# Side-chain replacements in an antibody against a helix-turn-helix regulator

A lysine in a loop, just past the end of a helix, is the most distinctive residue of the site studied here. It belongs to the target, a helix-turn-helix transcriptional regulator from Enterobacterales, and the binder is an antibody Fv. Every effect on binding described below, like every structure, is predicted by computation rather than measured.

Target sequence: MSIDYAKKLLLIRKSEKLTQQEFADLTGISLSTIKKYETGHQPAGASTMESVIQAEKFKKYAMWLTINETFESAGQISPPLSPDGQENKTSSQSERKIG

Starting design: VH: EVQLVESGGGLVQPGGSLRLSCAASGFTFSDYYMNWVRQAPGKGLEWVGEIRTKSYDYTTHYAESVKGRFTISRDDSKNSLYLQMNSLKTEDTAVYYCAREVIIITKSPKLVFAWDPWGQGTTVTVSS VL: DIVMTQTPLSLSVTPGQPASISCKSSQSLDEDEEPVSLNWVLQKPGQSPQRLIYEDGIRFSGVPDRFSGSGSGTDFTLKISRVEAEDVGVYYCMQIGKVSTFGQGTKLEIK

Structure prediction before any mutation:
Amino acid sequence: MSIDYAKKLLLIRKSEKLTQQEFADLTGISLSTIKKYETGHQPAGASTMESVIQAEKFKKYAMWLTINETFESAGQISPPLSPDGQENKTSSQSERKIG
Amino acid sequence: EVQLVESGGGLVQPGGSLRLSCAASGFTFSDYYMNWVRQAPGKGLEWVGEIRTKSYDYTTHYAESVKGRFTISRDDSKNSLYLQMNSLKTEDTAVYYCAREVIIITKSPKLVFAWDPWGQGTTVTVSS
Amino acid sequence: DIVMTQTPLSLSVTPGQPASISCKSSQSLDEDEEPVSLNWVLQKPGQSPQRLIYEDGIRFSGVPDRFSGSGSGTDFTLKISRVEAEDVGVYYCMQIGKVSTFGQGTKLEIK
Repeated sequence: MSIDYAKKLLLIRKSEKLTQQEFADLTGISLSTIKKYETGHQPAGASTMESVIQAEKFKKYAMWLTINETFESAGQISPPLSPDGQENKTSSQSERKIG
Repeated sequence: EVQLVESGGGLVQPGGSLRLSCAASGFTFSDYYMNWVRQAPGKGLEWVGEIRTKSYDYTTHYAESVKGRFTISRDDSKNSLYLQMNSLKTEDTAVYYCAREVIIITKSPKLVFAWDPWGQGTTVTVSS
Repeated sequence: DIVMTQTPLSLSVTPGQPASISCKSSQSLDEDEEPVSLNWVLQKPGQSPQRLIYEDGIRFSGVPDRFSGSGSGTDFTLKISRVEAEDVGVYYCMQIGKVSTFGQGTKLEIK
């Protein structure tokens, strides 16, 4: 099963309203690494994933990030998504889920 | 159907207090950031503040014009957003709207914030 | 705070003709670095605000395809290819971030 971790990490950062530099400061991931996986130049690697999951502010996304599931009563959540978001001209193929 | 309905508006004297409510339905309210926006008579839209989710400790941010006087809160068990307005001034006279903040994923893909839906508004009048 | 400046503040347009509204931000809204988003909102006479389109041309469900958006950095444009009577109202650009801000609004009228 292939999961696009770079897109999921971007969604976490954006939903928390953090700049790339703020996300770097909180996770210990270098700014260069963040820029590379967000632009698609490199995938998000295992050490990058570990750094995010270990950060106190982002532990709540660990289950969603790794297995695409939530468990709200145990404090495991996903970022919010619009069920109706779509691109206007080319298709209704834009999905609200990342994966 | 996703809906937001504001209530609690009315006439109040300067220096008074008022509490507005926004009732949400048709979505998982606890998952979304919420915003208050106001519009004074004959004027444009002005953001009042936001409140985040429980997982972010319900962190709030406010426009400078209302800091220290207004408090945003929410009760996720009642699907309700609140605006407590204290020390009201005549310039707080406005229609008050609530709006849900969402993230939309585009085809290319980009992640964009948007407010959808908006409520219908509730009117607050502050006058002697 | 990011200041959003709209021009013009008022437009009077013959039905069937195009309209264009400009929005400038006081600082760049580069979505890849800053967690902000440019939006356009319409308020029809006597109604609450409603969602319209995103900076990169994404329309909300139900928005006619005569509406389009473009721009990046500090300069953004909303275009209506052929104005109809139902398009009257006030158009706002806004940025959504930690502190959200609106432009002054552009009132569109039919002449």

Heavy-chain and light-chain residues carry the prefixes H: and L:, target residues have no prefix, and numbering is sequential along each chain. Each mutant is compared with the working design, the best one so far. At first this is the starting design, which cannot be placed reliably on the target.

## L:I58S

What happens when serine takes the place of isoleucine in CDR-L2?

L:I58S is predicted to impair binding and is dropped. A branched hydrocarbon gives way to a small hydroxyl side chain. Lost nonpolar surface could be the cost, but neither complex is modelled well enough to show it.

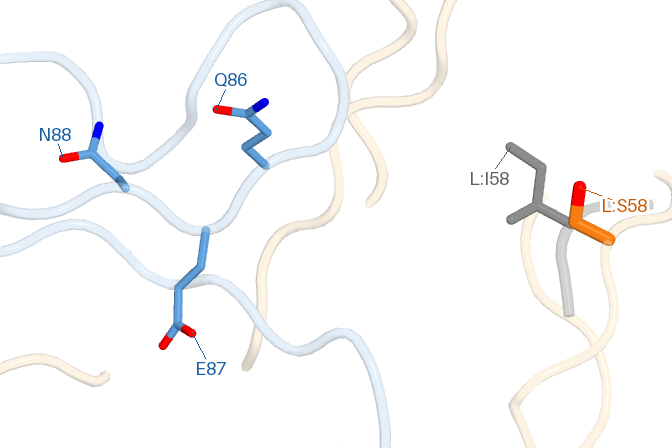
L:I58S is shown with target Q86, E87 and N88, with the old side chain gray, the new one orange and target residues blue. In every panel, a dashed line is a polar contact in that particular model; the discussion ignores those that don't recur across predictions.

## L:E33D

How does a shorter acid fare in CDR-L1?

The L:E33D mutant is inferior by the score, so glutamate stays. Aspartate keeps the negative charge with one methylene less, which suggests that reach or backbone preference matters. With both poses uncertain, no particular contact can be blamed.

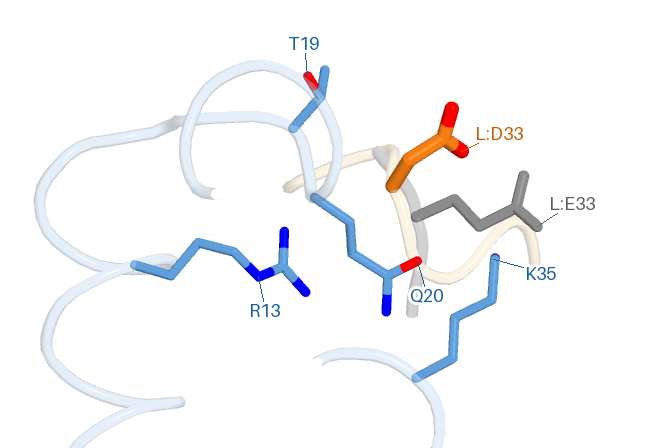
L:E33D is shown with target R13, T19, Q20 and K35.

## H:I105L

What comes of moving a side-chain branch in CDR-H3?

H:I105L leaves predicted binding about the same, and the working design keeps isoleucine. The two residues match in size and are both hydrophobic, which may make them interchangeable here, although neither version has a dependable position on the target.

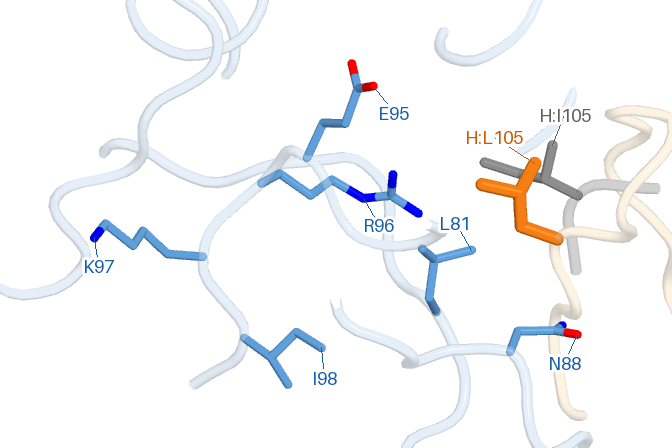
H:I105L appears with target L81, N88 and E95 through I98.

## L:I58H

How does histidine compare with isoleucine in CDR-L2?

L:I58H is roughly level by the score and is not adopted. The isoleucine's partners are unknown, and the histidine forms no lasting contact. Set beside the serine mutant, this hints that bulk counts for more here than strict hydrophobicity.

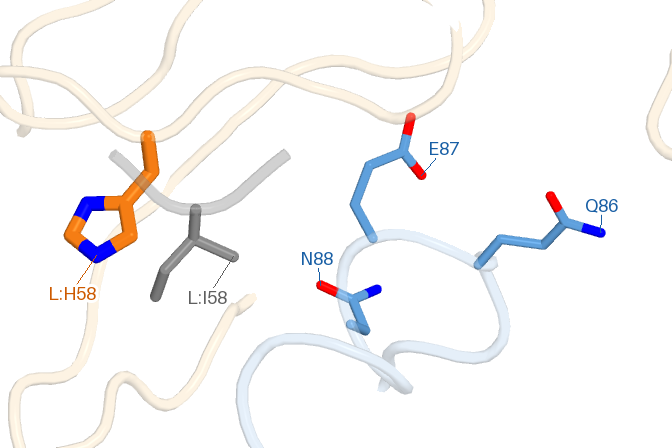
L:I58H is shown with target Q86, E87 and N88.

## L:P35Q

What follows when a CDR-L1 proline becomes glutamine?

Binding is predicted to suffer with L:P35Q, so proline remains. Its ring restricts the backbone, and flexible glutamine may loosen a useful loop shape. That is an inference from chemistry, since neither design docks in a well-defined way.

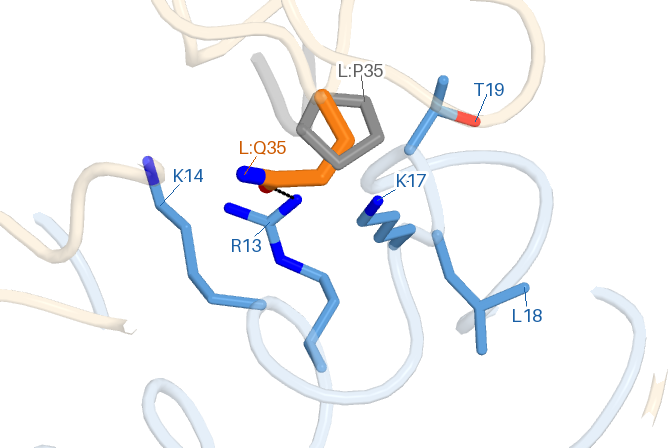
L:P35Q appears with target R13, K14, K17, L18 and T19.

## H:R52Y

What is the effect of trading a charge for an aromatic ring in CDR-H2?

H:R52Y makes little difference to predicted binding, and arginine is retained. Both side chains are large and can donate hydrogen bonds, but the placement is too uncertain, before and after, to say whether they do the same job.

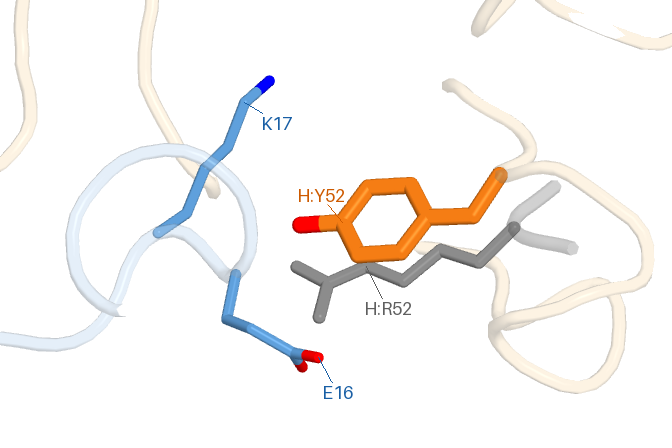
H:R52Y is shown with target E16 and K17.

## H:I104M

How does the design respond to an unbranched hydrophobic residue in CDR-H3?

By the score, H:I104M is inferior, and it is set aside. Methionine is more flexible than isoleucine and may support the loop less firmly. No trustworthy contacts are available for either version to test that idea.

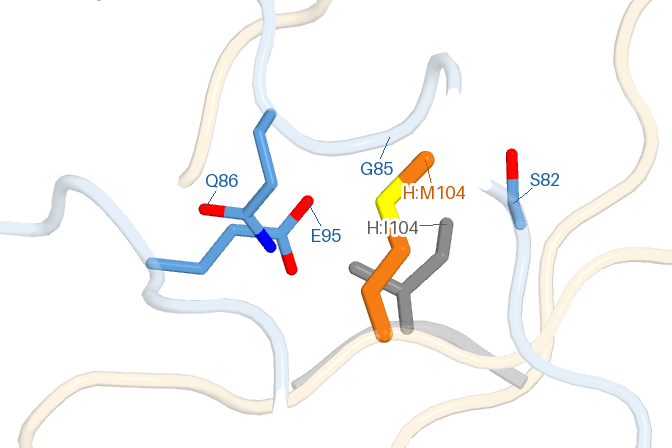
H:I104M appears with target S82, G85, Q86 and E95.

## L:K98G

What happens when a CDR-L3 lysine becomes glycine?

L:K98G is predicted to impair binding, leaving the working design unchanged. Glycine removes both a positive charge and a long aliphatic stem, and it frees the backbone. Any of these could matter, and the uncertain poses cannot separate them.

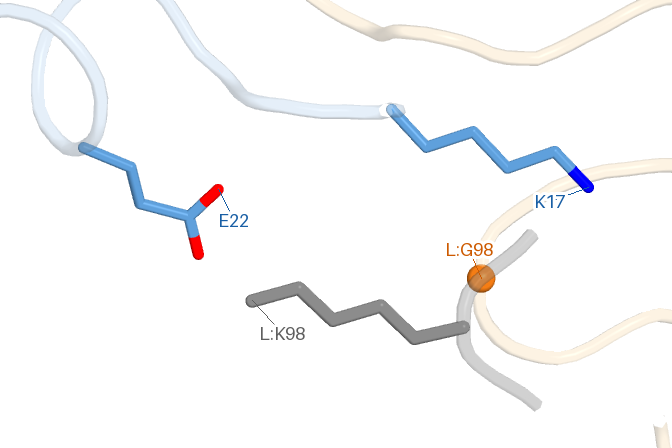
L:K98G is shown with target K17 and E22.

## L:K98R

How does arginine fare at the same position?

L:K98R is predicted to improve binding and enters the working design. The lysine version had no reliable placement, whereas the arginine lies against target K17 and forms a salt bridge with E22. Both residues are positive, so charge alone is not the explanation. Arginine's longer reach and broad guanidinium group probably suit this pair of neighbours.

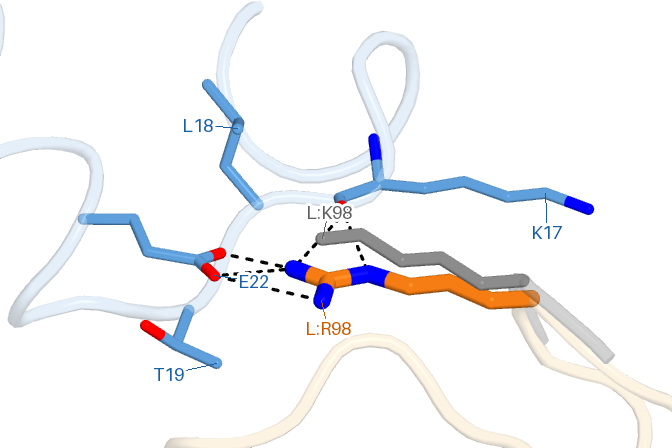
L:K98R appears with target K17, L18, T19 and E22.

## H:L111I

What does exchanging leucine for its isomer do in CDR-H3?

The H:L111I mutant is superior by the score and is carried forward. Either side chain rests on target L10, L11 and K14, a helical patch suited to hydrocarbon. The pose shifts, however: H:R52 gains a hydrogen bond to the backbone of E16, and the backbone of H:S55 gains one to K60. Branching closer to the main chain may seat the antibody differently on the same patch.

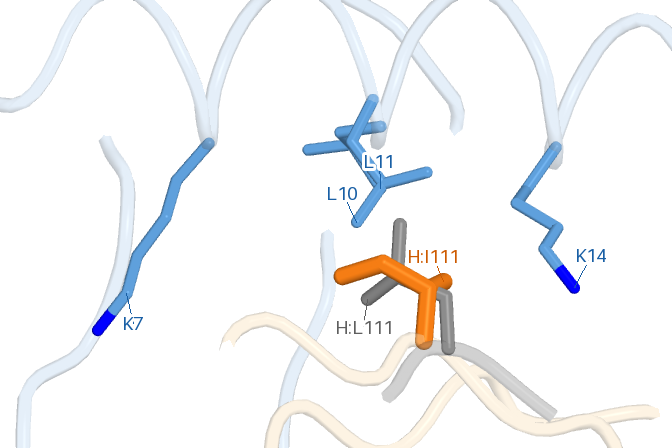
H:L111I is shown with target K7, L10, L11 and K14.

## L:E31D

What results from shortening another CDR-L1 glutamate?

Predicted binding is impaired by L:E31D, which is discarded. The backbone of L:E31 hydrogen-bonds to target K14, while aspartate holds no consistent contact. The antibody shifts, and L:E33 loses its backbone-to-backbone hydrogen bond with Q20. Since both lost bonds come from the main chain, the replacement probably disturbs how the loop sits.

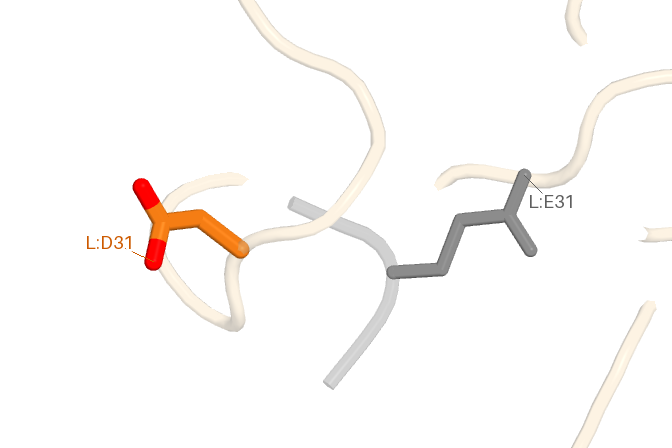
L:E31D is shown with the old binder laid onto the new pose and no target residue close enough to be drawn.

## L:E34V

How does valine compare with glutamate further along this loop?

L:E34V is inferior by the score and is not kept. A hydrogen bond from this residue's backbone to target K14 dwindles to a glancing contact. As the pose moves, the backbone of L:E33 loses its bonds to R13 and Q20. H:Y32 and H:V102 gain packing against S82, apparently too little to compensate. Valine's β-branch may disfavour the loop shape that those bonds need.

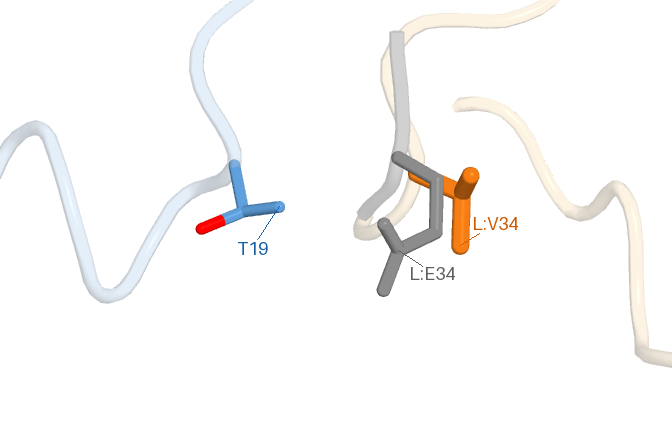
L:E34V is shown with target T19.

## H:F113N

What happens when an amide replaces an aromatic ring in CDR-H3?

H:F113N is predicted to impair binding severely, so phenylalanine stays. Its ring lies against target K14 and K17, and with asparagine the antibody can no longer be placed reliably. Lysines have long hydrocarbon stems beneath their charged tips, and a broad ring probably covers these in a way that a small polar amide cannot.

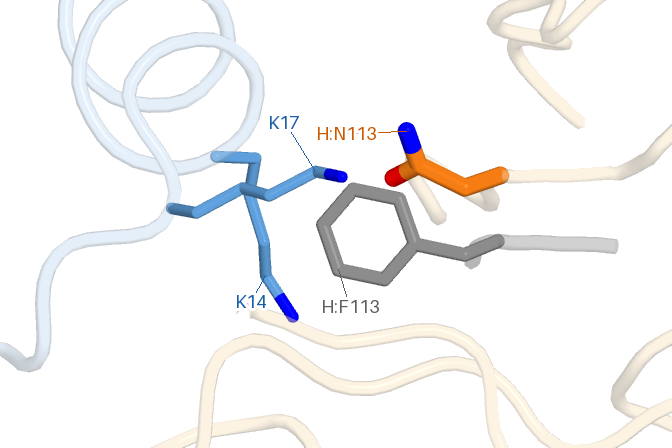
H:F113N appears with target K14 and K17.

## L:R98E

What does reversing the charge in CDR-L3 do?

The score marks L:R98E as inferior, and arginine is retained. Arginine presses against target K17, hydrogen-bonds to its backbone and pairs with E22. Glutamate only grazes K17, cannot donate that hydrogen bond and is likely to be repelled by E22. Together with the glycine and lysine versions, this points to a need for both arginine's charge and its shape.

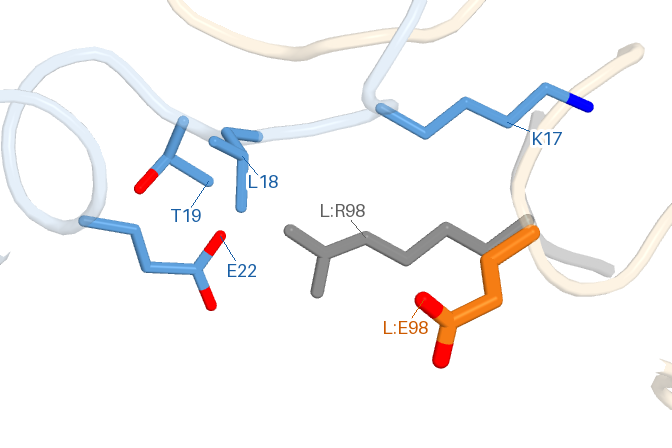
L:R98E is shown with target K17, L18, T19 and E22.

## H:S55G

What follows when a CDR-H2 serine becomes glycine?

Binding is predicted to improve with H:S55G, which joins the working design. Serine sits against target I77 and hydrogen-bonds through its backbone to K60, whereas glycine merely brushes both. In the shifted pose, though, H:Y56 settles against I77 and the backbone of H:I103 gains a hydrogen bond to S82. Glycine's small size or backbone freedom may let other residues fit better.

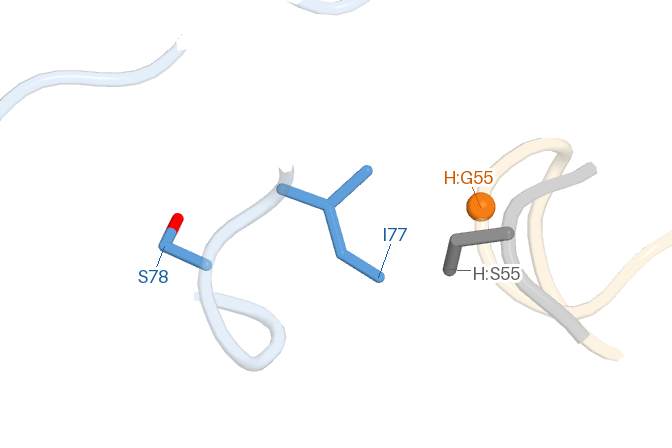
H:S55G appears with target I77 and S78.

## H:V102L

How does one extra carbon affect this CDR-H3 position?

H:V102L is superior by the score and is adopted. Valine scarcely reaches target P83, while leucine rests against S82. Elsewhere, H:I105 gains packing with L81 and H:Y32 loses its packing with P83. The longer side chain seems to help CDR-H3 lie along this target loop.

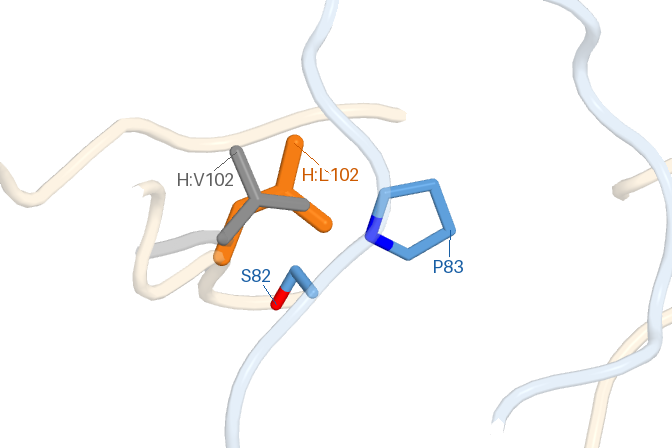
H:V102L is shown with target S82 and P83.

## H:I104L

What does leucine do where methionine was tried earlier?

Predicted binding is essentially unchanged by H:I104L, so isoleucine remains. Isoleucine only skims target L81, S82, D84 and G85, and leucine does likewise except at D84. Such light contact may explain why either branched isomer serves, but it does not account for methionine's poorer result in the starting design.

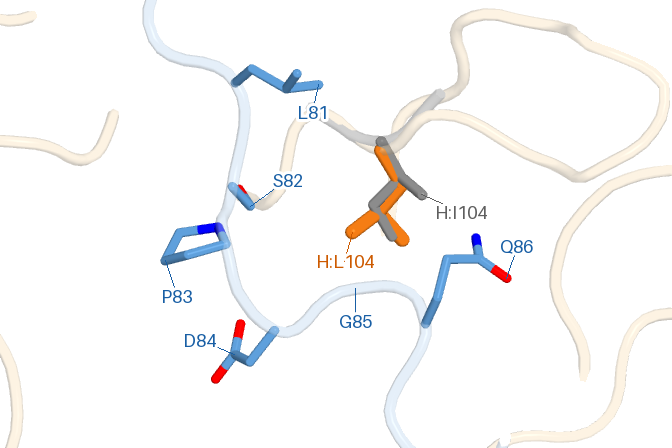
H:I104L appears with target L81 through Q86.

## H:P109G

What comes of exchanging proline for glycine in CDR-H3?

The H:P109G mutant is about even by the score and is not carried forward. Proline leans on target K7, whereas glycine hydrogen-bonds to it through the backbone, and H:I111 picks up packing against K7. These new contacts may offset the loss of the rigid ring.

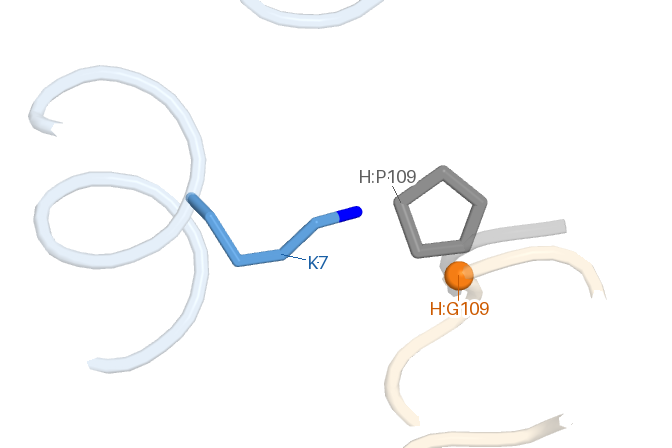
H:P109G is shown with target K7.

## The resulting design

The best design of the series combines L:K98R, H:L111I, H:S55G and H:V102L. It is far superior to the starting design by the score, and its interface is modelled with confidence.

Final sequence: VH: EVQLVESGGGLVQPGGSLRLSCAASGFTFSDYYMNWVRQAPGKGLEWVGEIRTKGYDYTTHYAESVKGRFTISRDDSKNSLYLQMNSLKTEDTAVYYCARELIIITKSPKIVFAWDPWGQGTTVTVSS VL: DIVMTQTPLSLSVTPGQPASISCKSSQSLDEDEEPVSLNWVLQKPGQSPQRLIYEDGIRFSGVPDRFSGSGSGTDFTLKISRVEAEDVGVYYCMQIGRVSTFGQGTKLEIK

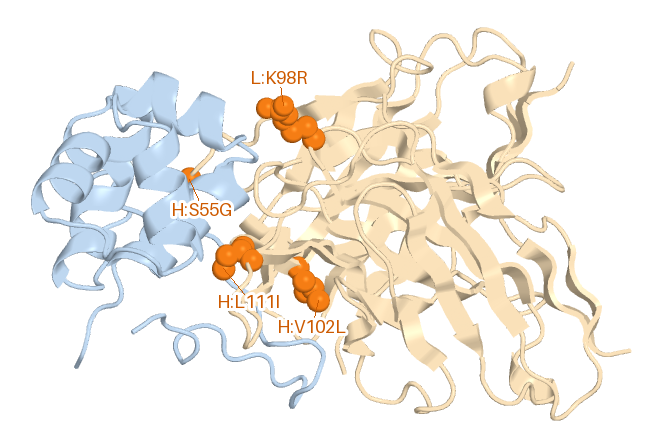
The whole final complex is shown with the target pale blue, the binder pale orange and the side chains that differ from the start as orange spheres.

## What this target wants from a binder

The predictions favor a binder that surrounds the loop lysine, K17. H:E50 and H:E101 form salt bridges with it, H:Y33, H:F113 and L:P35 pack around it, and the backbone of L:G97 adds a hydrogen bond. H:R52 also lies against it despite their like charges. Arginine is the preferred residue among those tried at L:98, where it engages both K17 and E22.

On the adjoining helix, the models favor nonpolar side chains: isoleucine at H:111 against L10, L11 and K14, and the ring of H:F113 across K14 and K17. CDR-L1 works largely through its backbone, with L:E31 through L:E34 bonding to R13, K14 and Q20, while L:E33 also pairs with K35.

Along the target loop from I77 to Q86, the preferred arrangement has glycine at H:55, next to H:Y56, which covers I77 and P80 and hydrogen-bonds to S15 and Y61. Leucine at H:102 and the backbone of H:I103 meet S82, H:I105 meets L81, and CDR-L2 contacts G85 and Q86.

The predictions argue most strongly against a small polar residue such as asparagine at H:113. They also disfavor glycine or glutamate at L:98, aspartate at L:31 or L:33, valine at L:34, glutamine at L:35, serine at L:58 and methionine at H:104. Keeping a residue's charge is no guarantee of keeping its predicted contribution, because reach and loop shape appear to matter as well.